Student: The target is the flagellar protein FliS from Planctomycetota. Its site is a largely helical surface, with hydrophobic side chains bordered by polar loop residues.

Target sequence: MSNAYLEQEIMTLNPLQLLIKAYDAGITACNRKDEPKASAVLSELIDSLNFDYAEISNSLFRLYEYCMREVKSGNFEVPLKILKELRETWVQAQDNIRTEIPQPNNL

Starting minibinder: NKKEKKITKKLKKELDKKIEIVKKIIKAKEEGEEEEVEEELAGEDEEVVQELLGSSLKALKNLLIILILLKAHVNGIAKVKAN

Here is the predicted structure of the unmutated complex.
Amino acid sequence: MSNAYLEQEIMTLNPLQLLIKAYDAGITACNRKDEPKASAVLSELIDSLNFDYAEISNSLFRLYEYCMREVKSGNFEVPLKILKELRETWVQAQDNIRTEIPQPNNL
Amino acid sequence: NKKEKKITKKLKKELDKKIEIVKKIIKAKEEGEEEEVEEELAGEDEEVVQELLGSSLKALKNLLIILILLKAHVNGIAKVKAN
């Protein structure tokens, strides 16, 4: 019997980790002012979007597209800030779910 | 490509269902109608529903955000799963 709990975790949480890793790659590229890599990451993020009836996808597209224009113009400060804020939002949301049942407070 | 489309359709359907369940539970907890929503969701996985009902409103809202985020990027997720 396969490890069904681990496989379900992979299907539910691994996609989020893949997205966070993409944000990290974009952040690193922006810190290094590496336009080709930053634009490649943003292109992958845009290509991953599905627009069927998804208002959030339109908002994310506008953010990613704005970041793309900025990095292609040699501006990395705003894209860096946007990617960091998005990453922190998703990481914080994941952490809040994982710590839903806090450790016993015996301190 | 055909495999990717099938996975995309299945994953969208699963995410839509999870989003609707979480939304209903959030609304019920905000309005004090947890018993009513528990009856409404009786056809769903009882263990999952009970875990969600026992979760804080903050955790549920964060879960909703993540589910919506995953749905927004479902094409990329399906592509990874198809390979």
């Amino acid at each position: 019997m396969s490890n069904a709990y681990l496989e379900q975790e992979i299907m539910t949480l691994n996609p989020l980790q893949l997205l966070i890793k993409a944000y990290d790659a974009g952040i690193t590229a922006c810190n290094r002012k590496d336009e080709p890599k930053a634009s490649a990451v943003l292109s992958e993020l845009i290509d991953s979007l599905n627009f069927d009836y998804a208002e959030i996808s339109n908002s994310l597209f506008r953010l990613y597209e704005y970041c793309m224009r900025e990095v292609k113009s040699g501006n990395f400060e705003v894209p860096l800030k946007i990617l960091k804020e998005l990453r922190e939002t998703w990481v914080q949301a994941q952490d809040n779910i994982r710590t839903e049942i806090p450790q016993p407070n015996n301190l | 490509n055909k495999k990717e489309k099938k996975i995309t359709k299945k994953l969208k359907k699963e995410l839509d269902k999870k989003i609707e369940i979480v939304k209903k539970i959030i609304k019920a907890k905000e309005e004090g109608e947890e018993e009513e929503v528990e009856e409404e969701l009786a056809g769903e996985d009882e263990e999952v529903v009970q875990e969600l009902l026992g979760s804080s409103l903050k955790a549920l809202k964060n879960l909703l955000i993540i589910l919506i985020l995953l749905k927004a990027h479902v094409n990329g997720i399906a592509k990874v799963k198809a390979n």

How are the binder's mutations judged?

Tutor: Each round is compared with the working design, the best so far. All structures and outcomes are computed predictions about the interface, not measurements.

Student: We begin with p.Lys71Ala. The lysine only grazes target Asn50.

Tutor: Predicted binding is greatly improved, and this becomes the working design. Ala71 rests against target Tyr53, which also gains a hydrogen bond from binder Asp16. The short methyl group probably lets that ring settle closer.

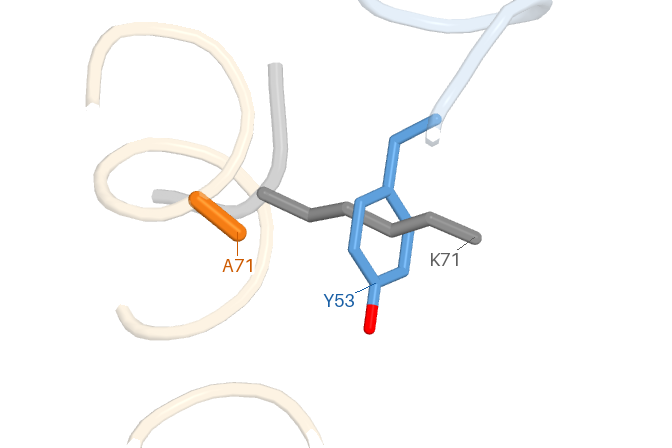
p.Lys71Ala beside target Tyr53, with the old side chain gray, the new one orange and target residues blue. These views use one predicted model apiece and draw its polar contacts as dashes; the description keeps to bonds found in a majority of the models.

Student: What about p.Asp16Val with p.Leu69Trp? Asp16 bonds to target Tyr53, and Leu69 contacts target Leu19 and Trp90.

Tutor: Predicted affinity decreases sharply, and no reliable pose emerges. A lost hydrogen bond or an oversized ring could be responsible.

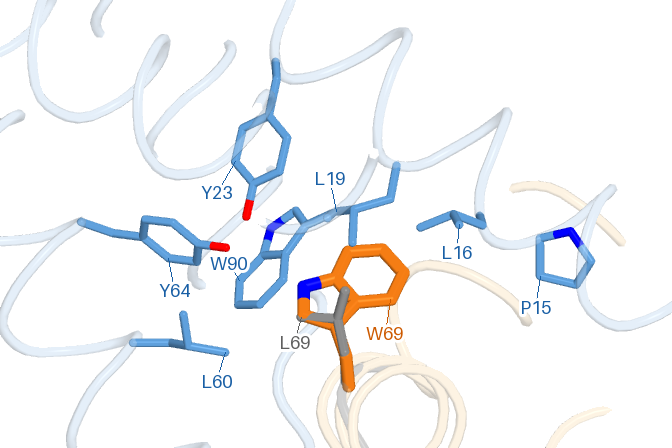
p.Leu69Trp overlaid on the earlier pose, near target Leu19 and Trp90.

Student: And p.Ser55Phe with p.Leu69Phe? Ser55 brushes target Ile101, while Leu69 meets target Leu19 and Trp90.

Tutor: Predicted binding is essentially unchanged, so neither is kept. Phe55 remains peripheral, while Phe69 additionally reaches target Leu16, Tyr23 and Leu60. This hydrophobic pocket seems to accommodate a phenyl ring.

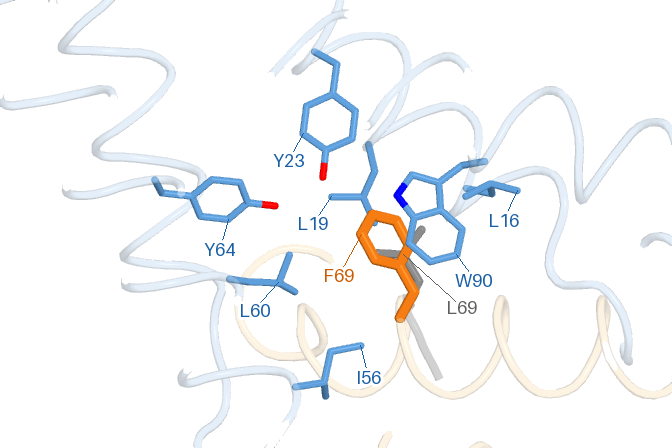
p.Leu69Phe among target Leu16, Leu19, Tyr23, Leu60 and Trp90.

Student: Binder Lys18 lies against target Gln8. What does p.Lys18Thr do?

Tutor: It makes a much poorer predicted binder. Threonine holds no lasting contact, perhaps for lack of reach. Farther away, binder Asn75 and Gly76 lose hydrogen bonds to target Asn50 and Ser48, respectively.

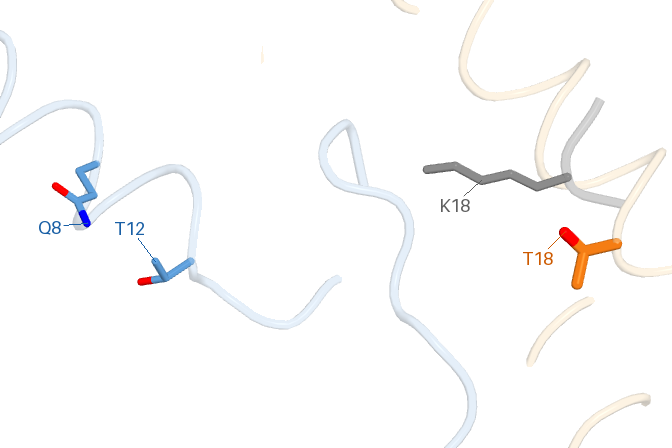
p.Lys18Thr near target Gln8 and Thr12.

Student: Next come p.Leu70Phe and p.Gly76Asn. Leu70 touches target Thr12, Pro15 and Leu16; Gly76 shares a backbone hydrogen bond with target Ser48.

Tutor: By the model, this variant is far less likely to bind, and its placement is uncertain. The ring may crowd the surface, or asparagine may disturb a backbone shape that suits glycine.

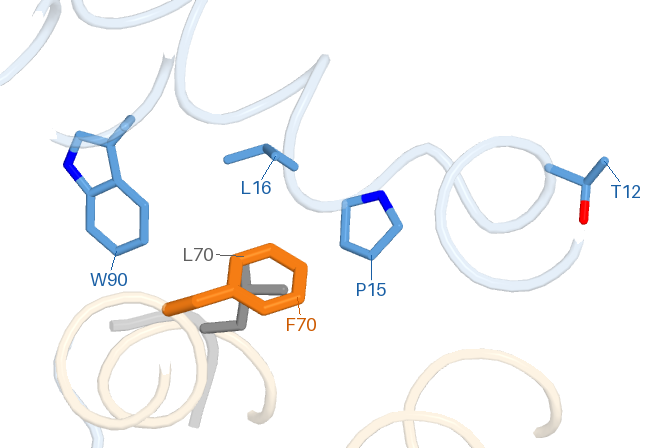
p.Leu70Phe beside target Thr12, Pro15 and Leu16.

Student: How do p.Glu47Leu and p.Leu52Val fare? Glu47 skims target Asn3, and Leu52 leans on target Tyr5.

Tutor: Predicted binding is reduced. Neither replacement keeps a consistent contact, and binder Gly76 loses its bond to target Ser48. Valine may be too short to reach the tyrosine, though either mutation could matter.

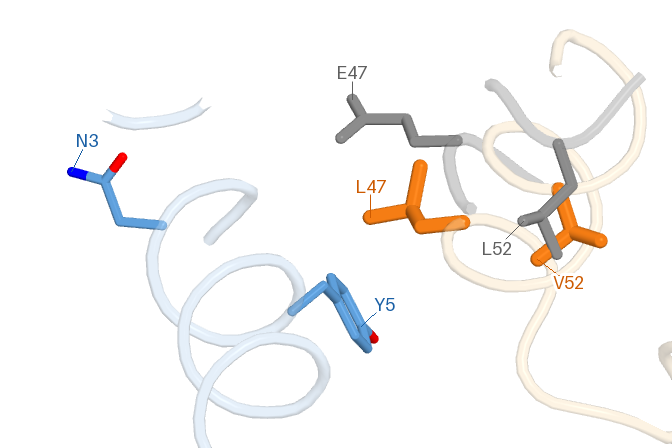
p.Glu47Leu and p.Leu52Val near target Asn3 and Tyr5.

Student: Consider p.Ala72Leu with p.Asn75Ile. Ala72 bonds backbone to backbone with target Asn50, while Asn75 hydrogen-bonds to target Ser48, Leu49 and Asn50.

Tutor: A far weaker binder is expected, with no dependable pose. Isoleucine cannot make asparagine's side-chain hydrogen bonds, and leucine may add too much bulk beside that loop.

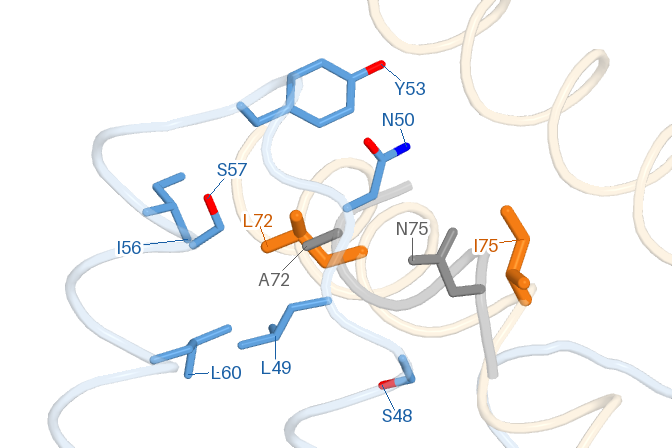
p.Ala72Leu and p.Asn75Ile around target Ser48, Leu49 and Asn50.

Student: What of p.His73Trp with p.Gly76His? His73 contacts target Leu19, Ser48 and Leu49 and hydrogen-bonds to target Tyr64. Binder Gly76 bonds to target Ser48.

Tutor: Predicted affinity decreases steeply. The binder cannot be placed with confidence, so crowding by the larger side chains is only a guess.

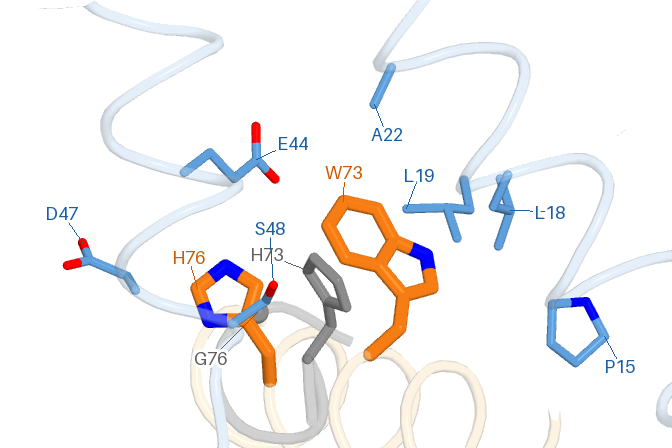
p.His73Trp and p.Gly76His near target Leu18, Leu19, Asp47 and Ser48.

Student: And p.Asn62Tyr with p.His73Tyr? Asn62 sits against target Ala93, Asn96 and Ile97, and His73 has the contacts just described.

Tutor: This is a much poorer predicted binder, without a trustworthy pose. Either tyrosine might be too large for its place along the helix.

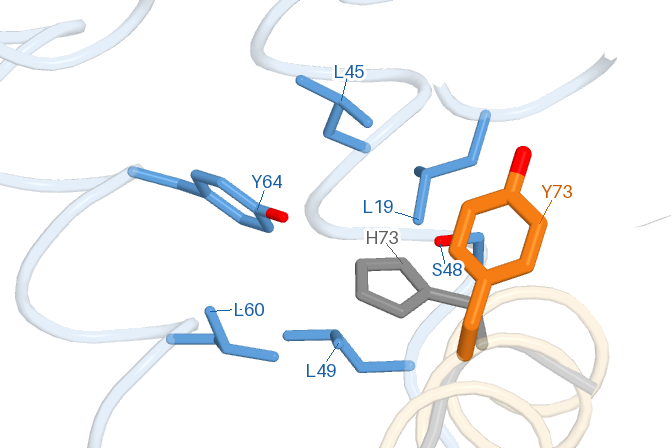
p.His73Tyr overlaid on the earlier pose, near target Leu19, Leu49 and Tyr64.

Student: Now take p.Ser55Leu with p.Ile65Met. Ser55 hardly reaches target Ile101, and Ile65 only grazes target Trp90.

Tutor: Predicted affinity increases, and both enter the working design. Leu55 meets target Leu6, Met65 settles against target Trp90, and binder Ser56 adds a backbone hydrogen bond to target Glu100. Flexible methionine may fit the ring better than branched isoleucine, but the credit belongs to the pair.

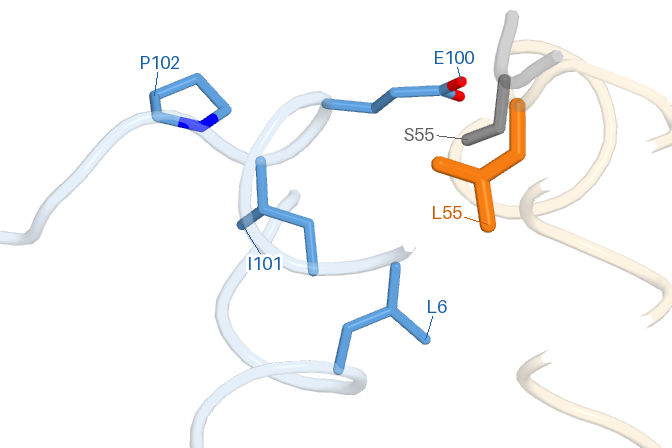
p.Ser55Leu near target Leu6, Glu100 and Ile101.

Student: What happens with p.Leu15Tyr and p.Glu51Ile? Leu15 has no regular partner, and Glu51 contacts target Asn3 and Leu6.

Tutor: The result is a better predicted binder, so both are carried forward. Ile51 lies against target Leu6 and Ile10, while Tyr15 just brushes target Pro15. Binder Asp45 also gains a hydrogen bond to target Tyr5. Replacing a charge beside a hydrophobic patch plausibly helps, though that mutation is not isolated.

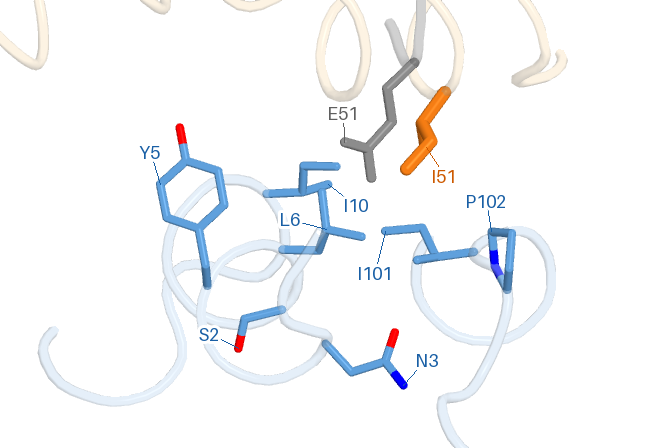
p.Glu51Ile beside target Asn3, Leu6 and Ile10.

Student: Next are p.Val48Ile and p.Leu69Phe. Val48 touches target Tyr5 and Glu9; Leu69 still meets target Leu19 and Trp90.

Tutor: Predicted affinity stays about level, and the working design stands. Ile48 adds target Leu6 and Ile10, and Phe69 again reaches more of its pocket. The contacts do not explain why nothing is gained.

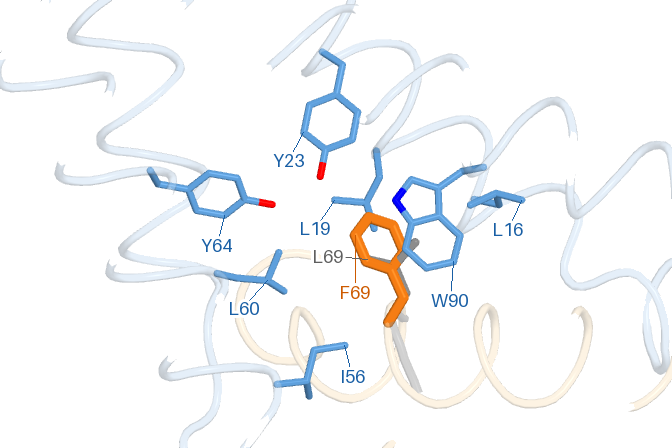
p.Leu69Phe surrounded by target Leu19, Tyr23, Leu60 and Trp90.

Student: How about p.Ala72Leu alone? The alanine touches target Ile56 and shares a backbone bond with target Asn50.

Tutor: Predicted binding is greatly reduced. Leucine keeps that bond and contacts target Tyr53, Ile56 and Ser57, but binder Ile68 loses its contact with target Ile56. The extra bulk probably strains a close fit.

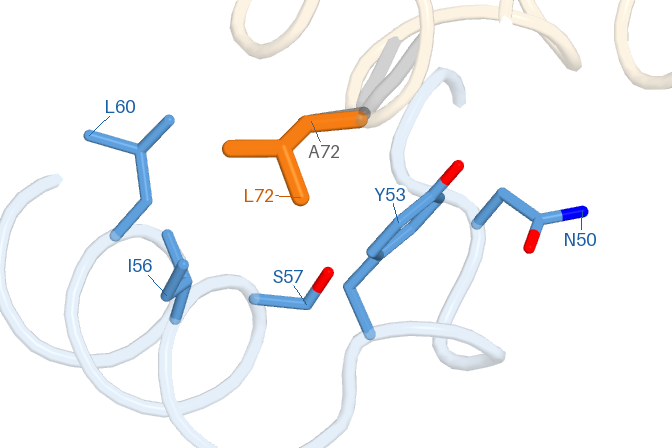
p.Ala72Leu against target Asn50, Tyr53, Ile56 and Ser57.

Student: And p.Tyr15Met with p.Ile68Asn? Tyr15 skims target Pro15, and Ile68 rests on target Ile56.

Tutor: There is little change in predicted binding, and neither is retained. Met15 has no stable contact, Asn68 scarcely reaches target Ile56, and binder Asp16 regains packing against target Tyr53. Both mutated positions appear tolerant.

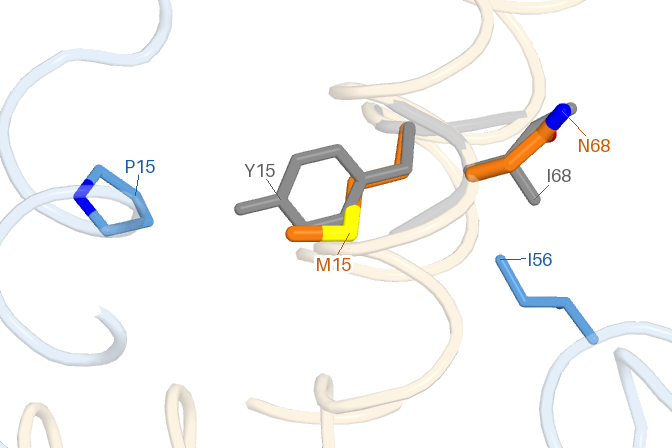
p.Tyr15Met and p.Ile68Asn with target Pro15 and Ile56.

Student: What about p.Ala59Asn with p.Ile68Trp? Ala59 contacts target Glu100, and Ile68 contacts target Ile56.

Tutor: By the model, it is about as likely to bind, so the working design stays. Asn59 hydrogen-bonds to target Glu100 and the backbone of target Asn96, while Trp68 keeps the old contact. The new bonds may merely repay the cost of displacing water.

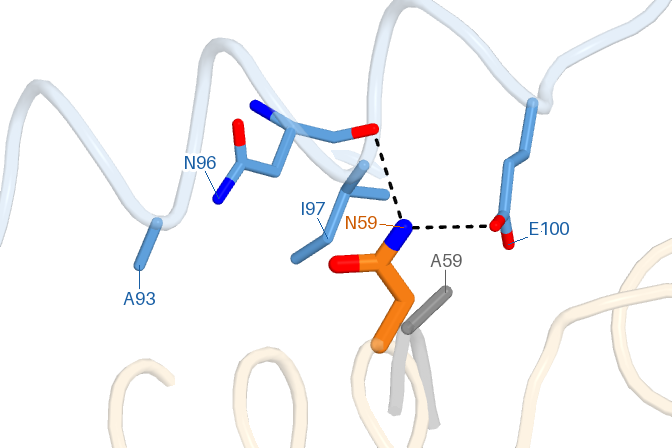
p.Ala59Asn beside target Asn96, Ile97 and Glu100.

Student: Take p.His73Tyr by itself. The histidine nestles among target Leu19, Ser48, Leu49 and Tyr64, hydrogen-bonding to that tyrosine.

Tutor: It is expected to be a weaker binder. Tyr73 keeps the hydrogen bond and adds target Leu45 and Leu60, but binder Ala72 loses touch with target Ile56. The longer side chain may nudge the helix out of position.

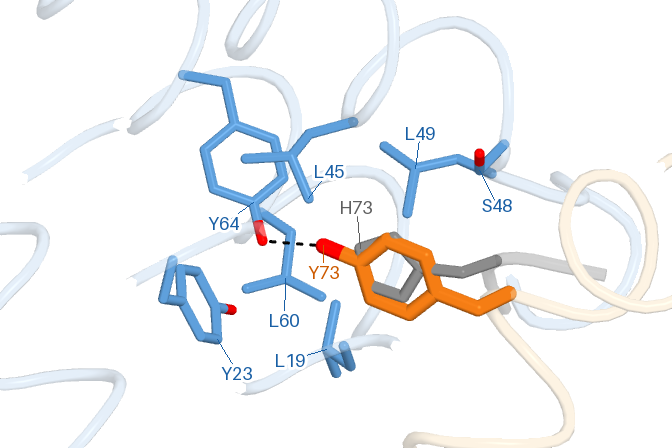
p.His73Tyr among target Leu19, Leu45, Leu60 and Tyr64.

Student: And p.Leu55Met with p.Leu69Phe? Leu55 now lies against target Glu100, and Leu69 against target Leu19 and Trp90.

Tutor: Predicted binding is effectively unchanged, and neither is adopted. Met55 only brushes target Ile97 and Glu100, while Phe69 again adds target Leu16, Tyr23 and Leu60. Across its pairings, phenylalanine seems tolerated without a clear advantage.

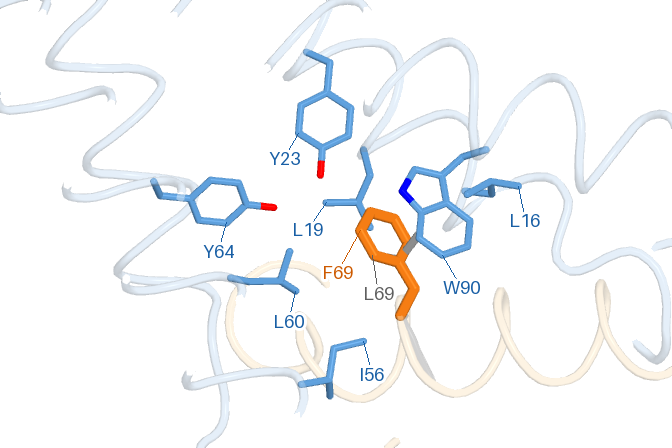
p.Leu69Phe near target Leu16, Tyr23, Leu60 and Trp90.

Student: Which design ranks highest overall?

Tutor: The one carrying p.Leu15Tyr, p.Glu51Ile, p.Ser55Leu, p.Ile65Met and p.Lys71Ala. It is a far better predicted binder than the start, with a confidently modelled interface.

Its sequence: NKKEKKITKKLKKEYDKKIEIVKKIIKAKEEGEEEEVEEELAGEDEEVVQILLGLSLKALKNLLMILILLAAHVNGIAKVKAN

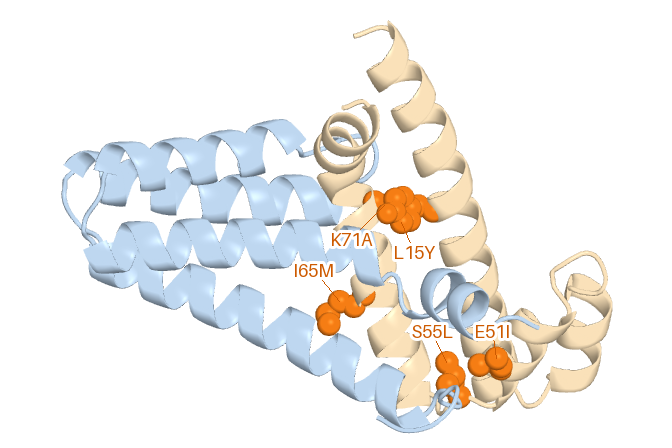
The final complex, with the target pale blue, the binder pale orange and side chains that differ from the start as orange spheres.

Student: So what does this target want from a binder?

Tutor: The predictions favor a helix that lays hydrophobic Met65, Ile66, Leu69 and Leu70 across target Leu16, Leu19 and Trp90. They favor small side chains at binder positions 71 and 72, near target Tyr53 and Ile56, and histidine at 73, bonded to target Tyr64. Binder Asn75 and Gly76 hydrogen-bond along target Ser48 to Asn50 and look worth preserving, although they change only in paired mutations.

Around that core, the predictions favor keeping the long, charged binder Lys18, which forms a salt bridge with target Glu9 in the final design. Hydrophobic residues at binder positions 51 and 55 also appear suitable, again on paired evidence. They argue against extra bulk at binder positions 72 and 73 and, less certainly, against larger residues at 70 and 76 or tryptophan at 69. Touching more of the target does not by itself raise predicted affinity.